# Mutating a minibinder against RecX

The target is the regulatory protein RecX from Aliagarivorans, or possibly one domain of it. The site is mostly helical, with adjoining loops, and mixes hydrophobic, polar and positively charged side chains.

Target sequence: MTTPKAAVSAAMQLLSRRNYSEQQLFQKLLTKDFSDEQAQLACDYAIENGWLNDRIYAEQLVRSQFSKAYGPKRASMYLQSKGIAANLASEIVAEPDWDWYAALEKAFHRKYTASDLKNWQQRSKVSAYLYRRGFASDLINILYQEVTSEDGE

Starting 63-residue minibinder: MSEEDRRLIEEAKERLAELQEEKSEAVRRSRRRGQTEPSPDTAQLAFKIKIARARLQFLTESA

Here is the predicted structure of the unmutated complex.
Amino acid sequence: MTTPKAAVSAAMQLLSRRNYSEQQLFQKLLTKDFSDEQAQLACDYAIENGWLNDRIYAEQLVRSQFSKAYGPKRASMYLQSKGIAANLASEIVAEPDWDWYAALEKAFHRKYTASDLKNWQQRSKVSAYLYRRGFASDLINILYQEVTSEDGE
Amino acid sequence: MSEEDRRLIEEAKERLAELQEEKSEAVRRSRRRGQTEPSPDTAQLAFKIKIARARLQFLTESA
């Protein structure tokens, strides 16, 4: 199988500018008028050389979302929007290295305090905000127990 | 060597030089902030330089 020199060179140029998922790079090469076969062979060449790696890219993307205090559901959707396969996105966000509770605490304390949890209507508002940031109800309820228990509320 | 090959090689040289300068600036910026370890920016630029250098070699060997 002959390596398509022009497509491989274009892939290297693109990868020298930023990271891509395999799906993103493939599609980008198609916009440069390479054939499906040429684009796939160029992606395969980049994978073989270690320049294209969906797992490494996905971990970088989750780290960026985690640093912004987003939750795992939103991080997983973000990965998929970048062309990461759904099963890999689920695996990466489930890795134990991500302290999602710490991200939840950070998100909560940027905008709220324990006094915002005094009644059902106030908790509902806070929960909706935290849901939109990608946190699940079981973790949110743990946060509420910790925050109100410590303050006597 | 075709005119297109020459143009691509020159573009690859220019890209490599751009990345090397960006990395030099990132290192200087880190030192001004008192950091002794490579920043994430510096590590990311080192990886891009590796790819850009590989591209230049790929083009020159295939020309």

All structures and binding outcomes here are computed predictions, not measurements. Each variant is made from, and compared with, the best design so far, called the template.

At the start, the binder's second helix lays F47, I51, A54 and F58 along a patch that includes target V8, M12, L15 and W51. Binder R15, K48 and R55 make hydrogen bonds nearby.

## R15->H

What would you expect R15->H to do to binding strength? Probably strengthen it greatly, according to the prediction.

On the binder's first helix, R15 hydrogen-bonds to the backbone of target S16 but puts a positive charge beside target R17. Histidine bonds to S16 and rests against R17. Being mostly neutral, it plausibly relieves the repulsion. This variant becomes the template.

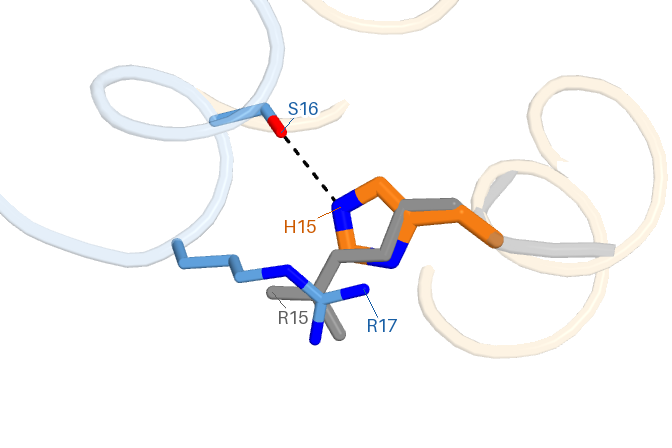
R15->H beside target S16 and R17, with the old side chain gray, the new one orange and target residues blue. Each close-up shows one of several predicted models, with close polar atoms joined by dashes; some don't hold up in repeat predictions, and the text doesn't count them.

## F47->M, K48->N, I51->L and A54->I

How do F47->M, K48->N, I51->L and A54->I affect recognition of the target? Predicted recognition suffers badly.

All four lie on the second helix. Position 47 loses target W51, position 48 loses target R17, and positions 51 and 58 lose target M12. New contacts, including I54 against target M12, apparently cannot compensate, though no single mutation can be blamed. The template stays.

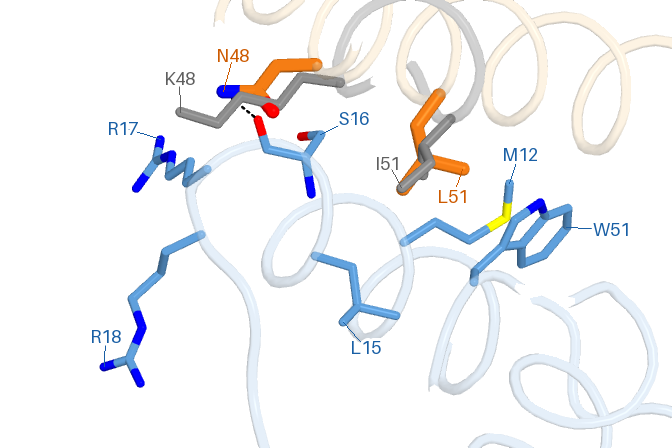
I51->L and K48->N with target M12, L15, S16, R17, R18 and W51.

## I51->K

Relative to the template, would I51->K raise or lower binding? It is expected to lower it sharply.

Binder I51 nestles among target M12, L15, S16 and W51. With lysine, no reliable bound arrangement emerges, probably because a charge is costly to bury in this largely hydrophobic patch. I51 stays.

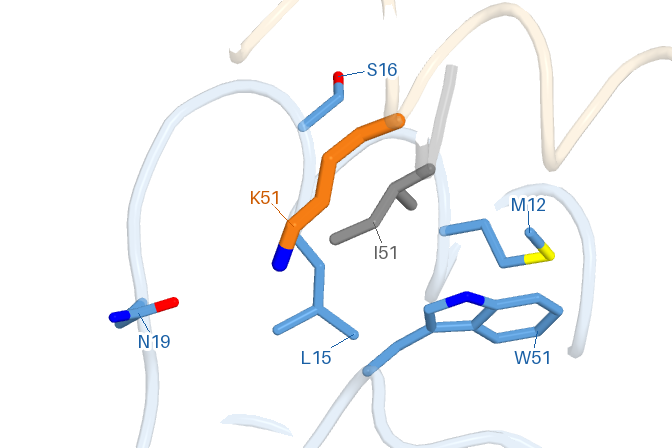
I51->K with target M12, L15, S16, N19 and W51.

## L19->Q, A52->K, R55->A and L59->Y

Could L19->Q, A52->K, R55->A and L59->Y cost the binder some grip? Yes, the modelled grip loosens greatly.

Binder L19, A52 and L59 only graze the target, whereas R55 hydrogen-bonds to target S9 and lies against M12 and Q13. Alanine cannot replace that long polar side chain, but the variant cannot be placed with confidence, so the cause is uncertain. It is dropped.

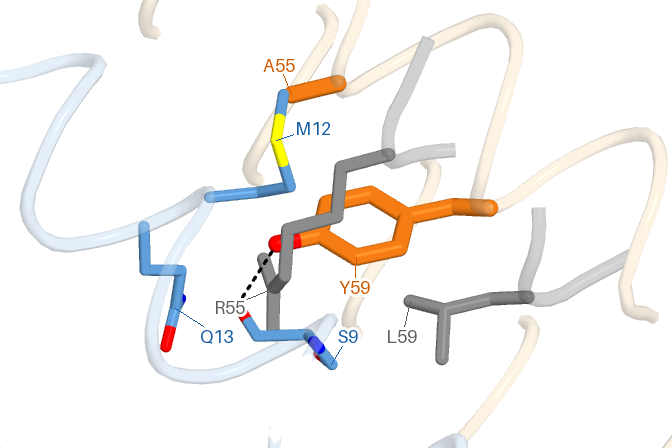
R55->A and L59->Y with target S9, M12 and Q13.

## L19->A and R55->Q

Which word fits binding after L19->A and R55->Q, stronger or weaker? Weaker, by a wide predicted margin.

Q55 keeps arginine's contacts with target S9, M12 and Q13. Binder E11 loses a hydrogen bond to target Q13, while H15 gains one to target R17, so the contacts explain little. Shortening L19 might disturb the binder's own packing. Neither mutation is kept.

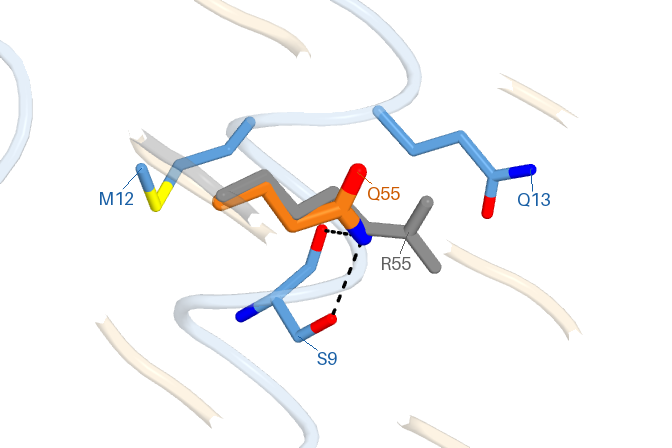
R55->Q with target S9, M12 and Q13.

## I51->L

What, if anything, should I51->L do to binding strength? It is predicted to weaken it severely.

Leucine matches isoleucine in size and greasiness, yet the fit against target M12, L15, S16 and W51 gives way to an uncertain placement. Leucine branches farther from the backbone, which suggests that shape matters here. The template is unchanged.

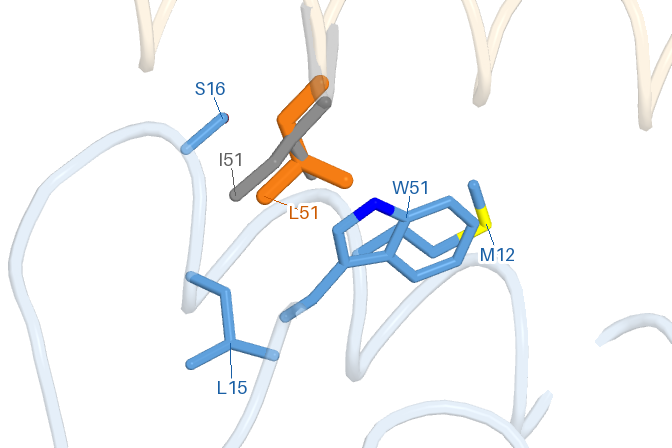
I51->L with target M12, L15, S16 and W51.

## I51->M, A54->I, R55->W and S62->Q

What effect do I51->M, A54->I, R55->W and S62->Q have on recognition? Computed recognition suffers heavily.

In the template, these positions span the site from target W51 through M12 and S9 to K5. The variant has no dependable bound structure. Reshaped, bulkier side chains may crowd the surface, but their effects cannot be separated. None is carried forward.

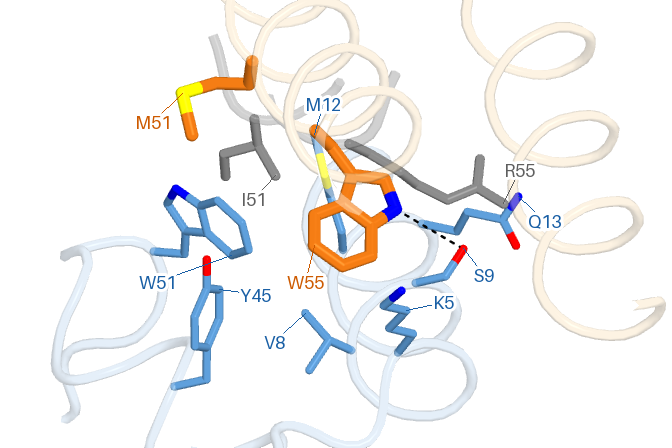
R55->W and I51->M with target K5, V8, S9, M12, Q13, Y45 and W51.

## E11->Y, I51->F, A52->L and F58->Q

Would E11->Y, I51->F, A52->L and F58->Q be expected to raise or lower binding? Lower it, most likely, and by a lot.

Binder E11 hydrogen-bonds to target Q13, and F58 covers target K5, V8, M12 and Y45. Glutamine offers less hydrophobic surface, and a ring at binder position 51 may be too large. Both ideas are tentative, since the variant's placement is unresolved. The template stands.

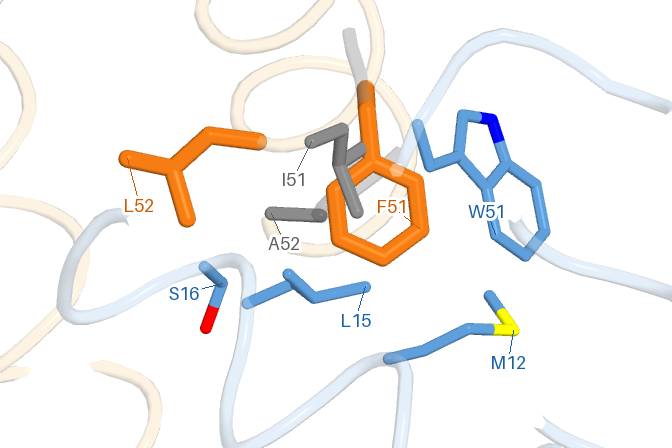
I51->F and A52->L with target M12, L15, S16 and W51.

## P40->D and K48->F

Could P40->D and K48->F cost the binder some grip? No, the predicted grip tightens greatly.

F48 gives up lysine's hydrogen bond to the backbone of target R17 and lies across S16, R17 and R18. Binder Q44 gains a hydrogen bond to target N19, while position 40 makes no lasting contact before or after. Both mutations make the binder less positive, which may suit this arginine-rich region. They enter the template together.

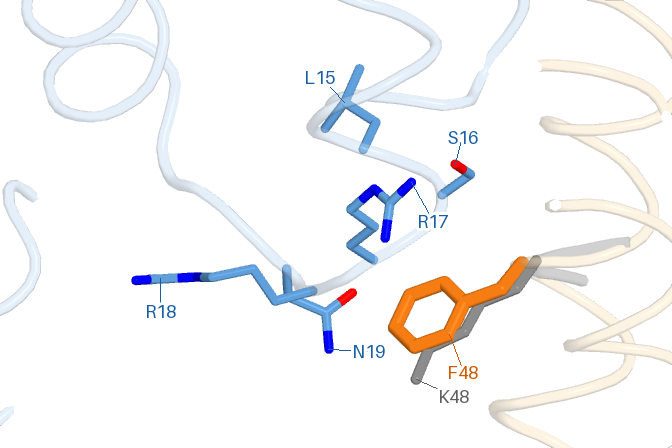
K48->F with target L15, S16, R17, R18 and N19.

## T36->S, Q44->N, F48->K and R55->H

Is binding stronger or weaker with T36->S, Q44->N, F48->K and R55->H? Neither; it is predicted to be about equal.

Position 44 loses target N19, and K48 trades target R18 for the backbone bond to R17. H55 preserves the bonds to target S9, and loop residue 36 stays off the interface. Gains and losses may cancel, and the result cautions against crediting F48 alone for the preceding improvement. The template stays.

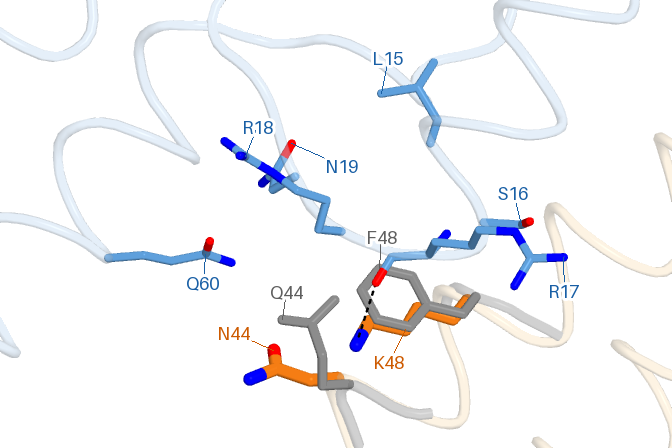
F48->K and Q44->N with target L15, S16, R17, R18, N19 and Q60.

## Q44->H, A52->Q, A54->I and F58->D

What would you expect Q44->H, A52->Q, A54->I and F58->D to do to binding? The prediction is a large weakening.

No trustworthy complex emerges. One plausible cause is the charged aspartate replacing a ring that covers target V8, M12 and Y45, although the binder residues facing target N19 and W51 change too. The variant is set aside.

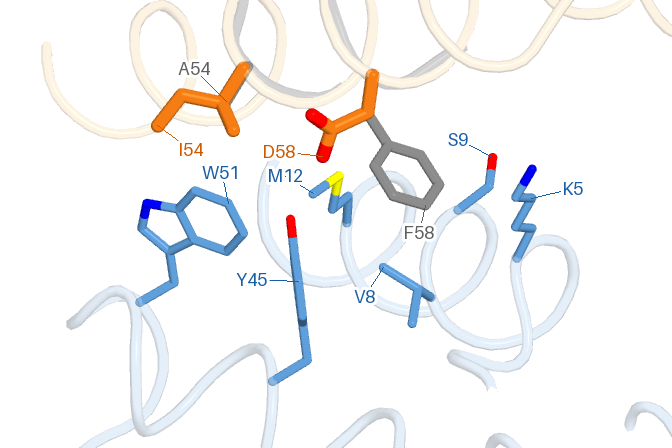
F58->D and A54->I, laid onto the template's pose, with target K5, V8, S9, M12, Y45 and W51.

## Q44->N

How does Q44->N alone affect recognition? Predicted recognition suffers.

Q44 hydrogen-bonds to target N19, whereas N44 finds no stable partner. Asparagine has the same amide on a shorter stalk and probably falls short in this setting. The template keeps Q44.

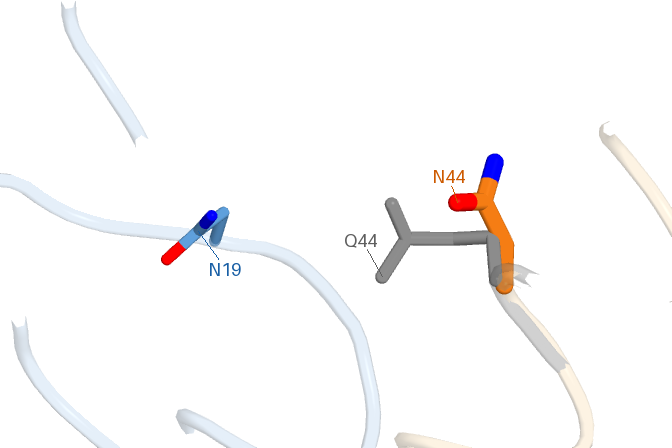
Q44->N with target N19.

## K23->H, Q44->N, F47->K and R55->H

Would K23->H, Q44->N, F47->K and R55->H be expected to raise or lower binding? Raise it, most likely.

K47 still leans on target W51 and adds hydrogen bonds to its backbone and to target N19, which phenylalanine's ring cannot make. N44 now bonds to target N19 and Q60, H55 holds target S9, M12 and Q13, and position 23 stays out of contact.

Binder D40 also reaches target Q60, while E11 loses target Q13 and R17, and F58 loses target Y45. The new polar network may outweigh those losses, and the value of N44 seems to depend on its neighbours. All four mutations join the template.

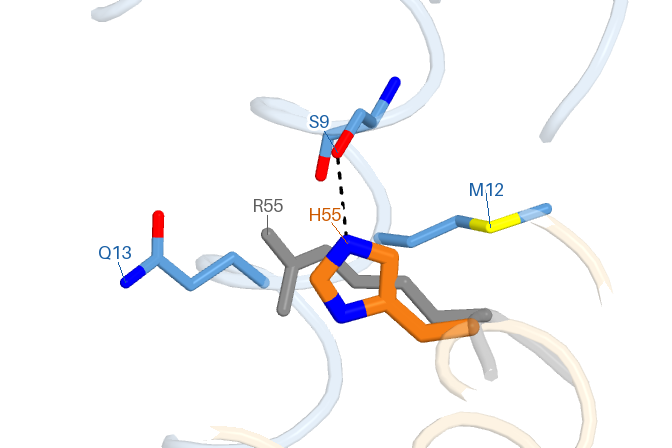
R55->H with target S9, M12 and Q13.

## F48->Y and I51->V

Could F48->Y and I51->V cost the binder some grip? No, the modelled grip stays about as before.

Y48 keeps the ring contacts and adds a hydrogen bond to the backbone of target N19. V51 touches the same target residues as isoleucine, perhaps because both branch next to the backbone, unlike leucine or lysine. Neither mutation is adopted.

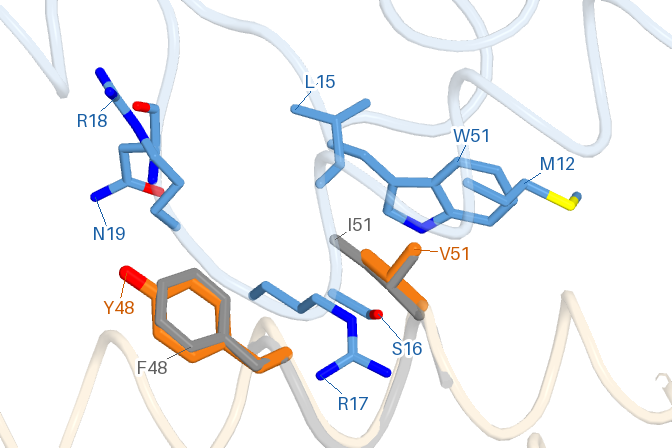
F48->Y and I51->V with target M12, L15, S16, R17, R18, N19 and W51.

## D40->E

Does D40->E make binding stronger or weaker? Neither; computed binding is about equal.

In the current template, D40 sits against target Q60 and R63 and forms a salt bridge with R63. The longer glutamate keeps the bridge but loses the packing, apparently at little cost. D40 stays.

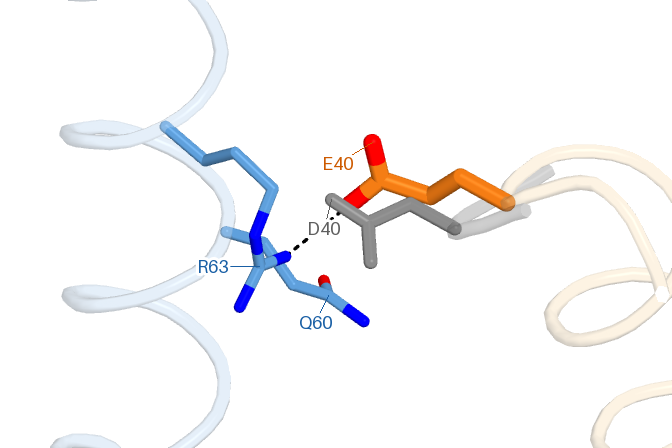
D40->E with target Q60 and R63.

## D40->Q

What should D40->Q do to binding strength? Probably nothing, the prediction suggests.

Neutral glutamine touches target Q60 but forfeits the salt bridge to R63. That bridge therefore seems dispensable, perhaps because water competes for charges at the interface's edge. The template is unchanged.

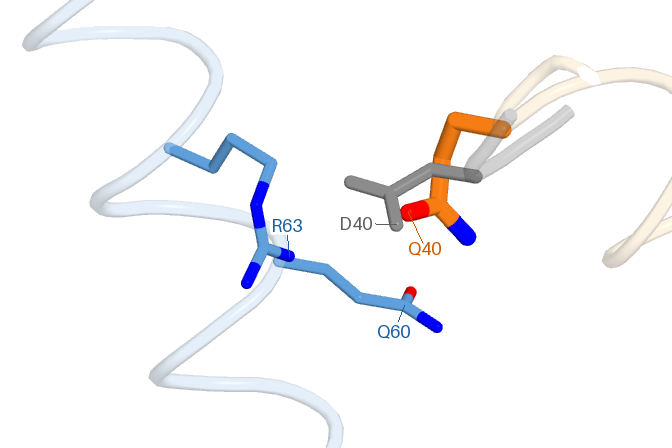
D40->Q with target Q60 and R63.

## S2->T and F48->Y

How do S2->T and F48->Y affect recognition? Predicted recognition looks essentially the same.

Binder position 2 lies in a loop with no regular target partner. Tyrosine again covers target S16 through N19 and bonds to the N19 backbone, which may merely replace a bond to water. The template stays.

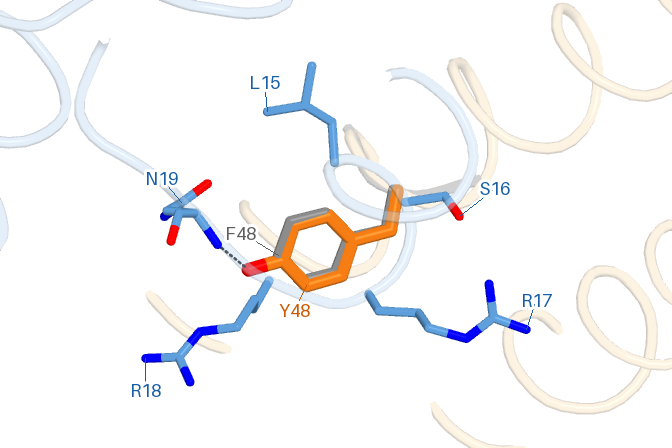
F48->Y with target L15, S16, R17, R18 and N19.

## R28->A, Q35->E, K50->E and I51->V

Would R28->A, Q35->E, K50->E and I51->V raise or lower binding? Neither; they are expected to leave it about unchanged.

Binder positions 28 and 35 remain off the interface. E50 gains a hydrogen bond to target W51, V51 again preserves isoleucine's contacts, and H15 loses its packing against target S16. These shifts seem minor or offsetting, and the variant is not kept.

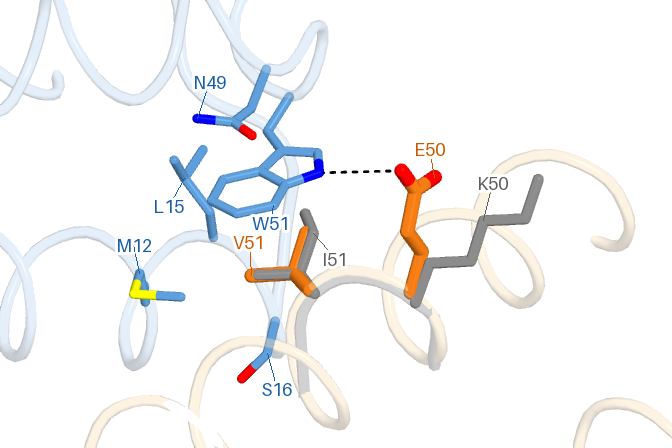
I51->V and K50->E with target M12, L15, S16, N49 and W51.

## The resulting design

The best design carries R15->H, K23->H, P40->D, Q44->N, F47->K, K48->F and R55->H, and is predicted to bind far better than the start, with a confidently modelled interface.

Final sequence: MSEEDRRLIEEAKEHLAELQEEHSEAVRRSRRRGQTEPSDDTANLAKFIKIARAHLQFLTESA

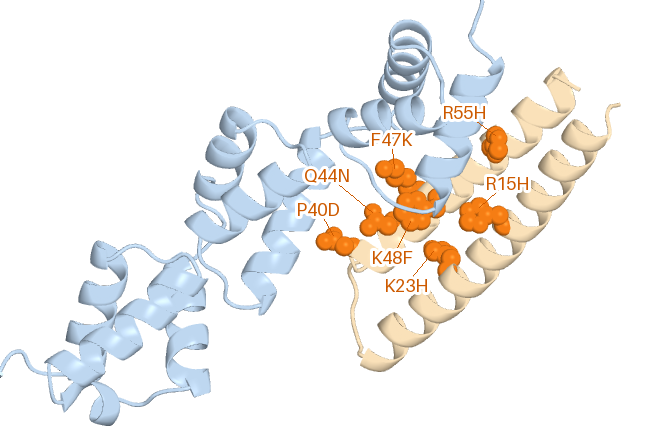
The whole final complex, with the target pale blue, the binder pale orange and side chains that differ from the start as orange spheres.

## What RecX wants from a binder

The predictions favor a closely fitted hydrophobic centre on the binder's second helix. That means isoleucine or valine at 51 against target M12, L15 and W51, alanine at 54, and phenylalanine at 58 over target V8 and M12. The evidence for 54 and 58 comes only from combined mutations.

Around that centre, they favor histidine over arginine at binder position 15, beside target R17. They also favor, in combination, an aromatic ring at 48, N44 and K47 bonding to target N19, and H55 bonding to target S9. Binder position 40 accepts aspartate, glutamate or glutamine.

They disfavor lysine or leucine at binder position 51, and the tested combinations that replace L19, enlarge A54 or make F58 polar. Extra hydrogen bonds at the rim do not reliably improve predicted binding, so the fit at the centre is the first thing to protect.